# Fitting a nanobody to the helix and loops of MepB

The site on the bacterial Mep operon protein MepB poses a problem of mixed chemistry. An N-terminal helix presents charged and polar groups beside aromatic rings, and the neighbouring loops are rich in amides and hydroxyls. A nanobody covering this surface has to make up for the water it displaces.

Target sequence: MNHFQEALRYINQTIYEPKQLTVESIQEEKQNAEYGAGVFRLSSKTIRFRVSKITPTKIGQFVAFWEKNSNNKNRPFLSEEAPELLVVTTFKNNTEFGQFVFPKEILVEKNILRSPSTTGKMAIRVYPSWDTPISKQALNTQKWQLPYFVDMSTHNQESIDKIIDLYSL

Starting nanobody: QVQLQESGGGLVQPGGSLRLSCAASGFTVRENFLYWVRQAPEKGLEWVSTIYPKNGKTYYKDSVKGRFTVSRDNAKNTLYLQMNSLKPEDAAQYYCATFYFEGFLREYRGQGTQVTVSS

The two are predicted to dock like this:
Amino acid sequence: MNHFQEALRYINQTIYEPKQLTVESIQEEKQNAEYGAGVFRLSSKTIRFRVSKITPTKIGQFVAFWEKNSNNKNRPFLSEEAPELLVVTTFKNNTEFGQFVFPKEILVEKNILRSPSTTGKMAIRVYPSWDTPISKQALNTQKWQLPYFVDMSTHNQESIDKIIDLYSL
Amino acid sequence: QVQLQESGGGLVQPGGSLRLSCAASGFTVRENFLYWVRQAPEKGLEWVSTIYPKNGKTYYKDSVKGRFTVSRDNAKNTLYLQMNSLKPEDAAQYYCATFYFEGFLREYRGQGTQVTVSS
């Protein structure tokens, strides 16, 4: 079910407010609502926000992000119109979580956003640092994703500073 | 099962001090993010402070930094907010809160305690 408002409030109270970052222009997205879908501005950056889901048969977590075209068909988001960052919040359990902070440039490079040179995707699987995928394809995916990931489950308080660096703020 | 109960509010003159308490049950204050928020009449909820699990690092809204101090007593499972140099703009209903994941993320918040600052 949709939990965008709860997830954003949690991130705001644990990360954004403590670092004096202001959330503005909040819009919940009706498409993809089961993935905590919304957009907002965080200080100078535009954000598309998601919460991924653990799935029972595969390692990693699933997240969708698609839009409707004029014929009411699903399609990948267009890079030109996309927010600067895609932020995917991942929960391991009731006390452990992390965030991927993907600049839109890597999303184009990895054929996730639609552009003149890319067809895009409507969903991806993300692999937080606590997941140990087995297949070569999943390992390669985790390898490129992890530079954009911060595990907030550690007792290292510098994790917040790292996540803010990824936001380029 | 998860419950939070605030106390310690009251009427104080500008420049005075109050100490709020937040008794927690159903979870451990040491292992969870906890935060104070406040609500003045006809306003939305405003973040005041956050305390991190384990090492207890604290963060404050700029307007209260230096005047308010969050602390916890892990043995009593209780969070505190020491409020010094109170100003009329600090008058509000104060809540302590946490988030707890039970298959989905859920906020737990107490009933609040009223702080009134009269000139």
């Amino acid at each position: 079910m949709n939990h965008f408002q709860e997830a954003l409030r949690y991130i705001n109270q644990t990360i954004y407010e403590p670092k004096q970052l202001t959330v503005e222009s909040i819009q919940e997205e009706k498409q993809n609502a089961e993935y905590g879908a919304g957009v907002f501005r965080l200080s100078s950056k535009t954000i598309r926000f998601r919460v991924s889901k653990i799935t029972p048969t595969k390692i990693g977590q699933f997240v969708a992000f698609w839009e409707k075209n004029s014929n009411n068909k699903n399609r990948p988001f267009l890079s030109e119109e996309a927010p600067e960052l895609l932020v995917v919040t991942t929960f391991k359990n009731n006390t452990e979580f992390g965030q991927f902070v993907f600049p839109k440039e890597i999303l184009v490079e990895k054929n996730i956003l639609r552009s003149p040179s890319t067809t895009g995707k409507m969903a991806i699987r993300v692999y937080p640092s606590w997941d140990t995928p087995i297949s070569k394809q999943a390992l390669n995916t985790q390898k490129w994703q992890l530079p954009y990931f911060v595990d907030m489950s550690t007792h290292n308080q510098e994790s917040i500073d790292k996540i803010i660096d990824l936001y380029s703020l | 099962q998860v419950q939070l109960q605030e106390s310690g509010g009251g009427l104080v003159q500008p420049g005075g001090s109050l100490r709020l308490s937040c008794a927690a049950s159903g979870f451990t204050v040491r292992e969870n993010f906890l935060y104070w928020v406040r609500q003045a009449p006809e306003k939305g909820l405003e973040w005041v402070s956050t305390i991190y699990p384990k090492n207890g690092k604290t963060y404050y809204k700029d307007s209260v930094k230096g005047r308010f101090t969050v602390s916890r007593d892990n043995a009593k499972n209780t969070l505190y907010l020491q409020m010094n140099s109170l100003k009329p703009e600090d008058a509000a209903q104060y809540y302590c809160a946490t988030f707890y994941f039970e298959g989905f993320l859920r906020e737990y918040r107490g009933q609040g305690t009223q702080v009134t600052v009269s000139s």

All structures and binding effects described here are computed predictions, not measurements. Numbering is sequential along each chain rather than by an antibody scheme. Substitutions are always in the nanobody, and each trial is built on and compared with the reference, the best design up to that point.

## Along the N-terminal helix

The first trial is Y35D in CDR1, where Tyr35 rests against the target's Gln13. By the model, the variant is far less likely to bind. It has no reliable bound arrangement to inspect, but placing a short, charged side chain where a ring meets the helix is plausibly costly.

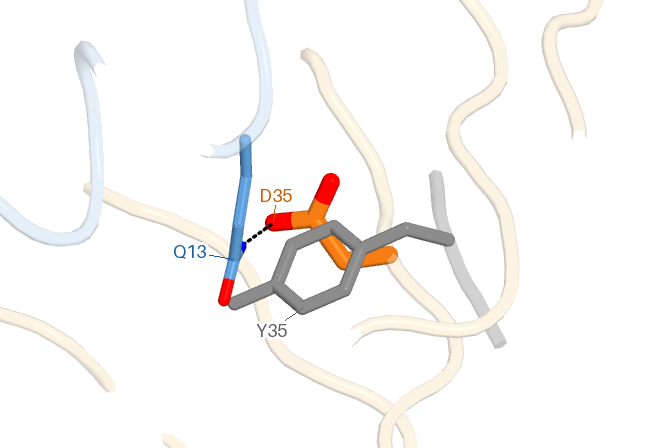
Y35D beside the target's Gln13, with the old side chain in gray, the new one in orange and the target in blue. In every panel, a dashed line is a polar contact in that particular model; the discussion ignores those that don't recur across predictions.

Next, E107Y replaces a CDR3 glutamate that forms a salt bridge with the target's Arg9. The model finds this design far more likely to bind, and it becomes the reference. Tyr107 lies against Arg9, and the binder's Tyr35 gains a hydrogen bond to the target's Thr14. A broad ring may suit the arginine better than an ion pair does, while also seating CDR1 on the helix.

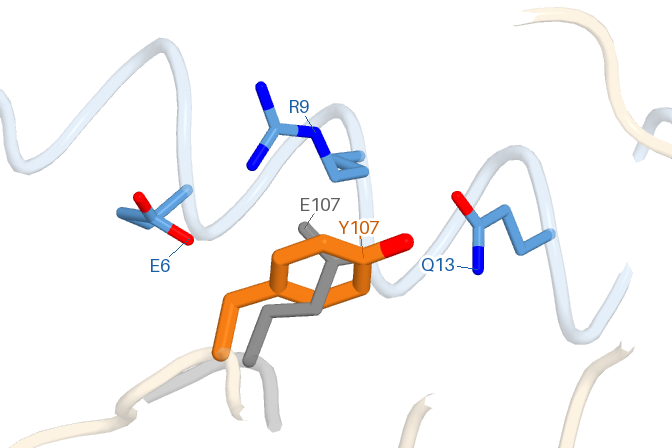
E107Y with the target's Glu6, Arg9 and Gln13.

Y35R changes the tyrosine that now touches the target's Gln13 and hydrogen-bonds to its Thr14. Binding becomes much less likely in the model, which cannot place the nanobody with confidence. Both charges have now fared poorly here, suggesting a preference for a neutral side chain.

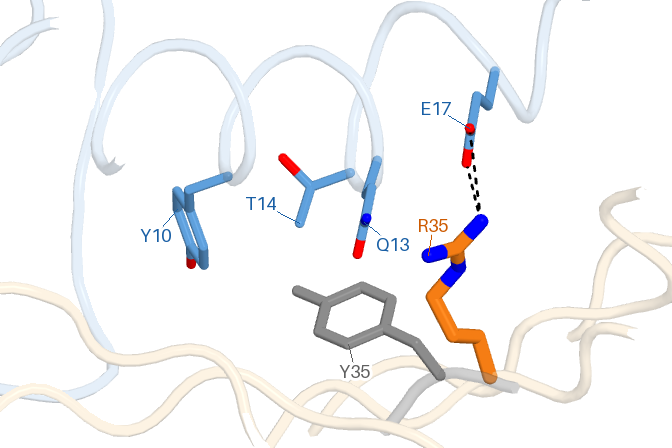
Y35R among the target's Tyr10, Gln13, Thr14 and Glu17.

F101M and Y107V come together in CDR3. Phe101 contacts the target's Phe91, Asn93 and Asn94, while Tyr107 covers its Arg9. The pair is predicted to be far less likely to bind, and no dependable complex emerges. Lost aromatic surface is a reasonable explanation, though the blame cannot be divided.

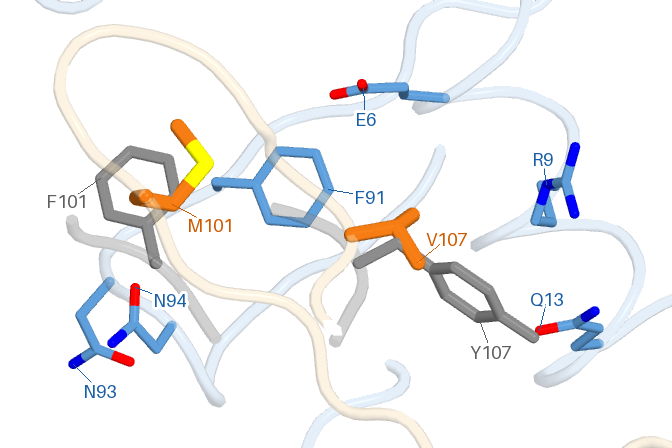
F101M and Y107V with target residues including Arg9, Phe91 and Asn94.

The next trial combines L105I, at a CDR3 leucine touching the target's Tyr10 and Phe91, with Y107R, at the ring on its Arg9. The modelled chance of binding falls sharply. Ile105 keeps those partners and adds the target's Ala7. Arg107 bonds through its backbone to the target's Glu6 but brings positive charge close to Arg9, and Tyr35 loses its hydrogen bond to the helix. Repulsion probably contributes, although neither substitution is isolated.

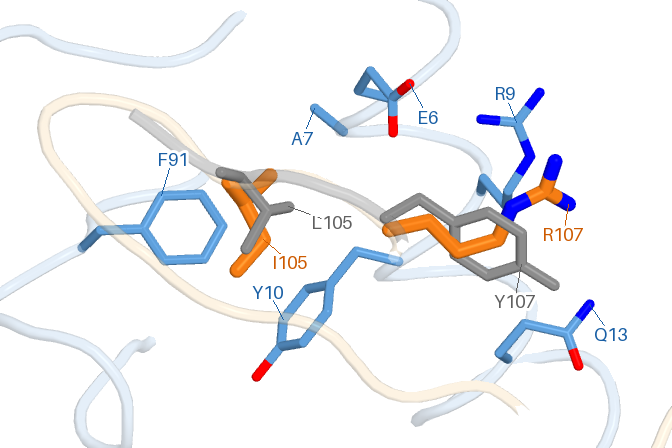
L105I and Y107R near the target's Glu6, Ala7, Arg9, Tyr10 and Phe91.

F33L alters a CDR1 ring that sits among the target's Tyr10, Thr14, Phe97 and His155. The model rates it about as likely to bind, so the reference stands. Leu33 loses Phe97 but keeps the rest, and CDR3 gains contacts, including a backbone hydrogen bond to the target's Asn94. A smaller hydrophobic group appears adequate.

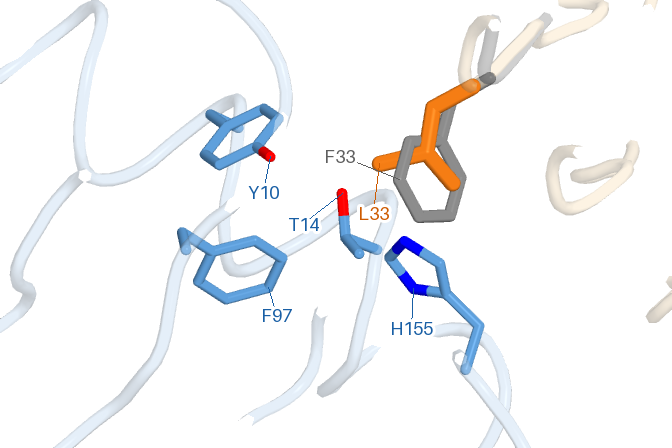
F33L amid the target's Tyr10, Thr14, Phe97 and His155.

With Y107T, the tyrosine against the target's Arg9 is changed on its own. This design is far less likely to bind, by the model. Thr107 still touches Arg9 and hydrogen-bonds to both it and the target's Glu6, but the binder's Tyr35 again loses its bond to the helix. The new polar contacts apparently cannot replace the ring and the seating that comes with it.

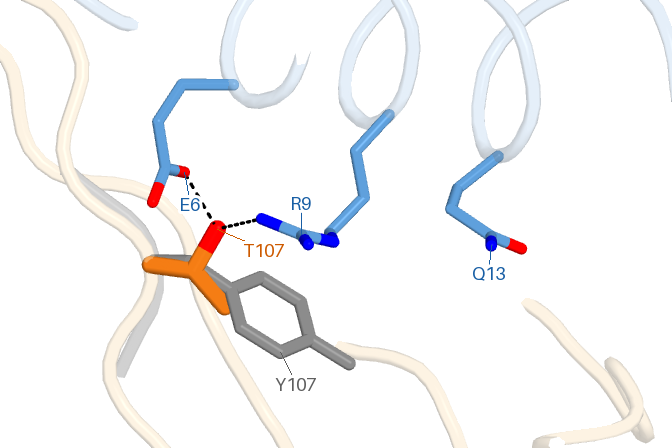
Y107T facing the target's Glu6, Arg9 and Gln13.

## The target's loops around Asn94 and His155

N55T in CDR2 is paired with F101Y in CDR3. Asn55 hydrogen-bonds to the backbone of the target's His155, and Phe101 meets its Phe91, Asn93 and Asn94. The result is more likely to bind in the model, and both substitutions enter the reference. Thr55 only grazes His155, while Tyr101 stays on Phe91 and Asn94 and forms a backbone-to-backbone hydrogen bond with the latter. That bond could help, but it also appeared with F33L without a net gain, and neither substitution can take the credit alone.

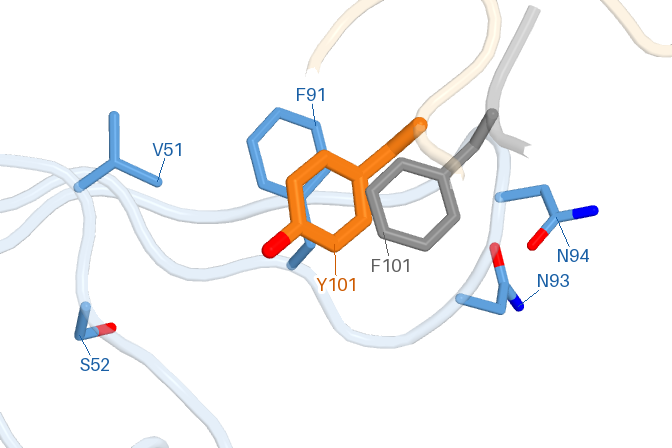
F101Y beside the target's Phe91, Asn93 and Asn94.

Further along CDR2, K57L replaces a lysine leaning on the target's Gln157. Predicted binding becomes more likely, and the leucine is carried forward. It touches the target's Asn156 as well as Gln157, while the binder's Thr55 and Tyr59 settle against the target's His155 and Ile160, respectively. Leucine probably supplies useful nonpolar surface without a charge to desolvate.

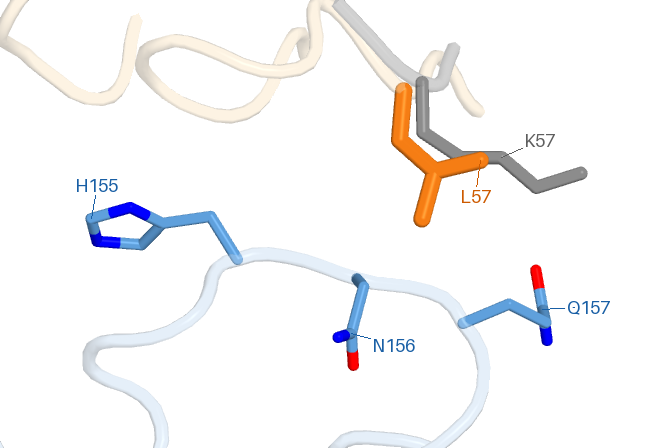
K57L alongside the target's His155, Asn156 and Gln157.

## Between the helix and the loops

Y35L and Y52F are tried together. Tyr35 touches the target's Gln13 and hydrogen-bonds to its Thr14; Tyr52, in CDR2, bonds to the Thr14 backbone and contacts the target's Met152 and His155. The model makes this variant much less likely to bind. Leu35 retains Gln13 and Phe52 touches Thr14 and His155, but neither has a hydroxyl to bond with. Losing the bonds to Thr14 is the likely cost, though each substitution's share is unknown, and the binder's Tyr101 also loses its backbone bond.

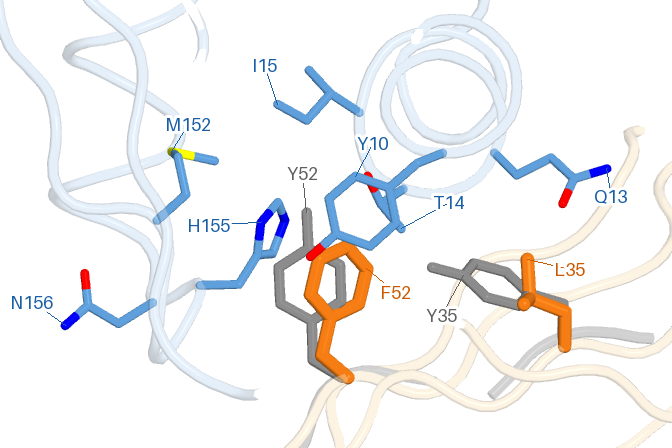
Y35L and Y52F around the target's Gln13, Thr14, Met152 and His155.

F33R accompanies Y101W. In the reference, Phe33 contacts the target's Thr14, Phe97 and His155, and Tyr101 its Phe91 and Asn94. The combination is less likely to bind, by the model. Yet Arg33 hydrogen-bonds to the target's Tyr10 and the backbones of its Thr95 and Met152, and Trp101 extends to its His3 and Val51. The added contacts do not explain the decline; burying a charge or fitting a larger ring may outweigh them.

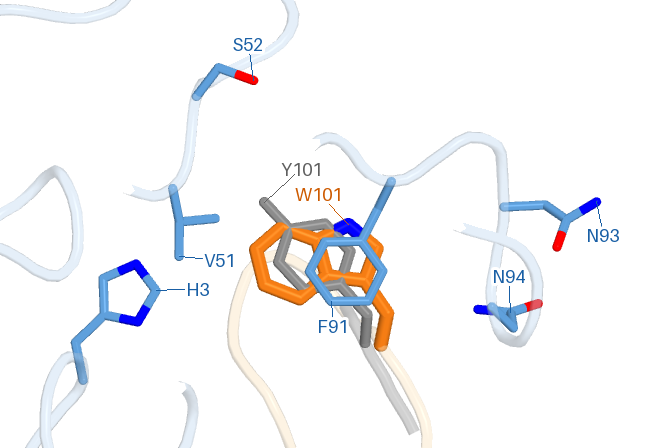
Y101W with the target's His3, Val51, Phe91 and Asn94.

F33Y adds a hydroxyl to that same ring against the target's Thr14, Phe97 and His155. The predicted likelihood of binding is essentially unchanged, and the reference keeps phenylalanine. Tyr33 holds these contacts and adds the target's Tyr10. Taken with leucine, this suggests some latitude among neutral, largely hydrophobic side chains.

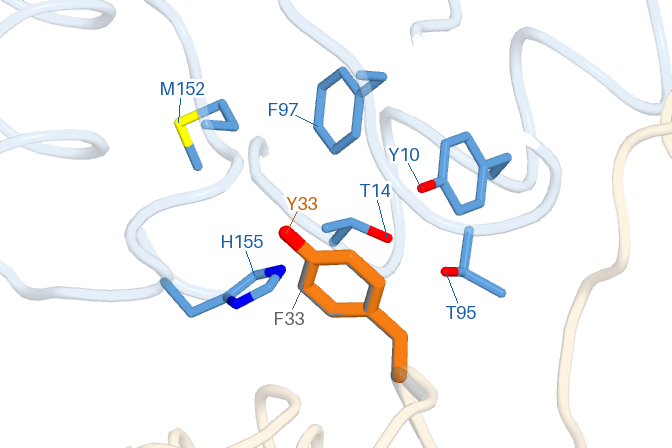
F33Y surrounded by the target's Tyr10, Thr14, Phe97 and His155.

L105F enlarges the CDR3 residue lying on the target's Glu6, Ala7, Tyr10 and Phe91. The model sees binding as about equally likely, so leucine stays. Phe105 also reaches the target's His3 and Val51, but the binder's Phe104 lets go of His3, and Tyr35 no longer nestles against the target's Thr14. The ring seems to trade contacts for little net benefit.

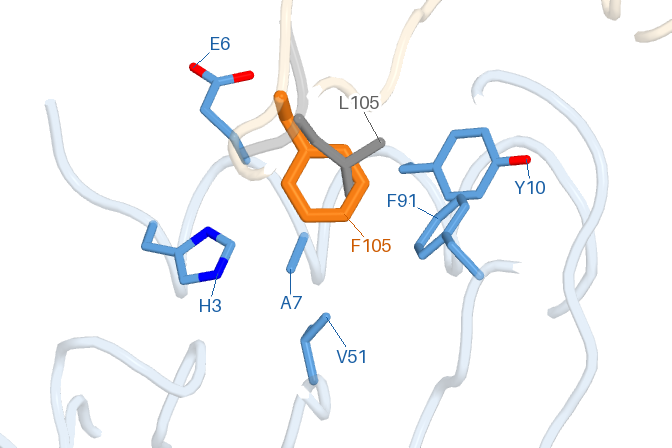
L105F against the target's His3, Glu6, Ala7, Tyr10, Val51 and Phe91.

Y52H changes the tyrosine that links the target's Thr14 backbone with its Met152 and His155. By the model, binding is far less likely. His52 bonds instead to the backbones of the target's Ser153 and Thr154, and the binder's Thr55 loses a backbone-directed hydrogen bond to His155. Histidine is probably too short to reach the helix, and bonds to the loop do not appear to compensate.

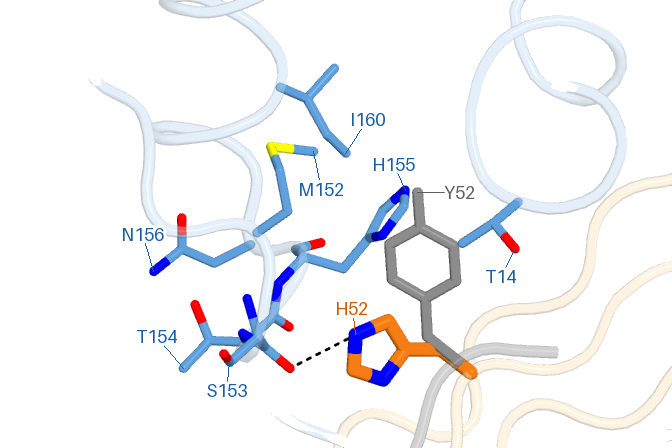
Y52H with the target's Thr14, Met152, Ser153, Thr154 and His155.

## Where the CDR loops meet the target's loops

P53S replaces a CDR2 proline resting on the target's His155. The variant comes out about as likely to bind in the model and is not kept. Ser53 hydrogen-bonds to His155 through its backbone, and neighbouring Lys54 gains a bond to the backbone of the target's Ser153. These may roughly offset the loss of proline's packing and rigidity.

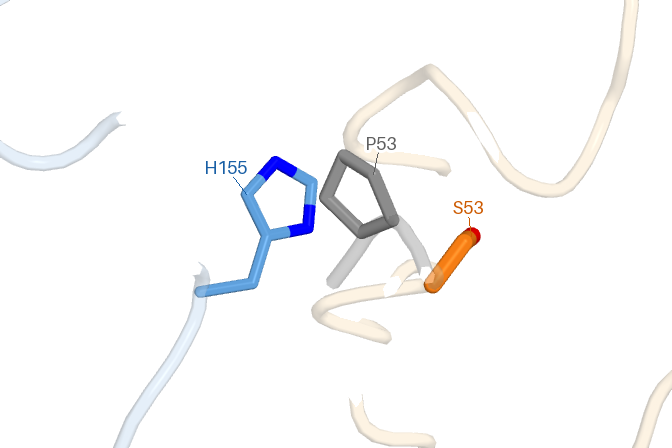
P53S next to the target's His155.

In CDR3, Y100Q exchanges a tyrosine that touches the target's Thr95. The modelled chance of binding hardly moves, and the reference is retained. Gln100 hydrogen-bonds to the target's Asn94, while the binder's Tyr101 loses its backbone bond to that residue, which looks like a roughly even exchange.

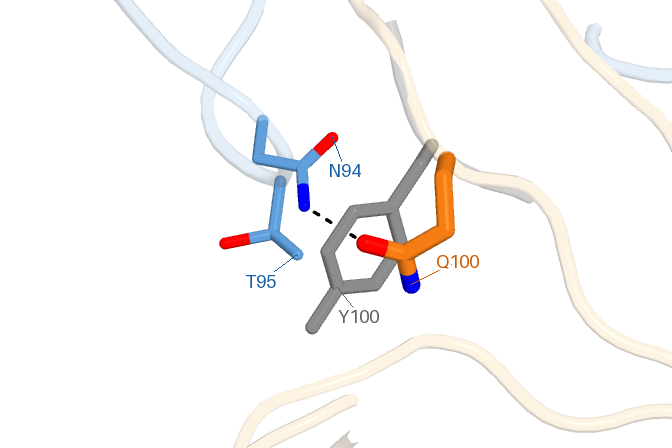
Y100Q near the target's Asn94 and Thr95.

## The interface as a whole

The best design carries N55T, K57L, F101Y and E107Y. By the model it is far more likely to bind than the starting nanobody, and its interface is predicted with confidence.

Final nanobody: QVQLQESGGGLVQPGGSLRLSCAASGFTVRENFLYWVRQAPEKGLEWVSTIYPKTGLTYYKDSVKGRFTVSRDNAKNTLYLQMNSLKPEDAAQYYCATFYYEGFLRYYRGQGTQVTVSS

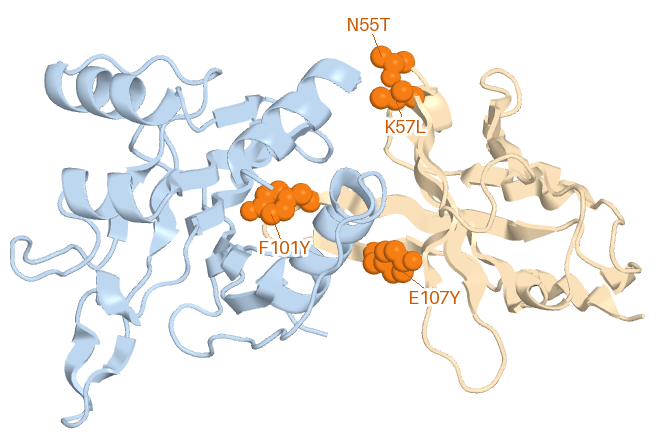
The final complex, with MepB in pale blue, the nanobody in pale orange and the side chains that differ from the start as orange spheres.

Along the helix, the predictions favor tyrosines at binder positions 35, 52 and 107. The first two hydrogen-bond to the target's Thr14, apparently needing both reach and a hydroxyl, while the third lays its ring against the target's Arg9. The binder's Trp47, Thr50 and Phe99 also contact the helix, though no trial tests them.

Around this core, the predictions favor neutral packing surfaces: leucine over lysine at binder position 57, and leucine or an uncharged ring at 33 and 105, where extra size brings no clear gain. Tyrosine at 101, against the target's Phe91 and Asn94, is supported only together with threonine at 55. Positions 53 and 100 each tolerate the polar replacement tried.

The changes to avoid, on these predictions, are a charge at 35, histidine at 52, removal of both hydroxyls that hold the target's Thr14, and loss of the ring at 107. Arginine at 33 or 107 is also suspect, though each appears only alongside another substitution. Extra hydrogen bonds elsewhere do not seem to make up for a disturbed fit on the helix.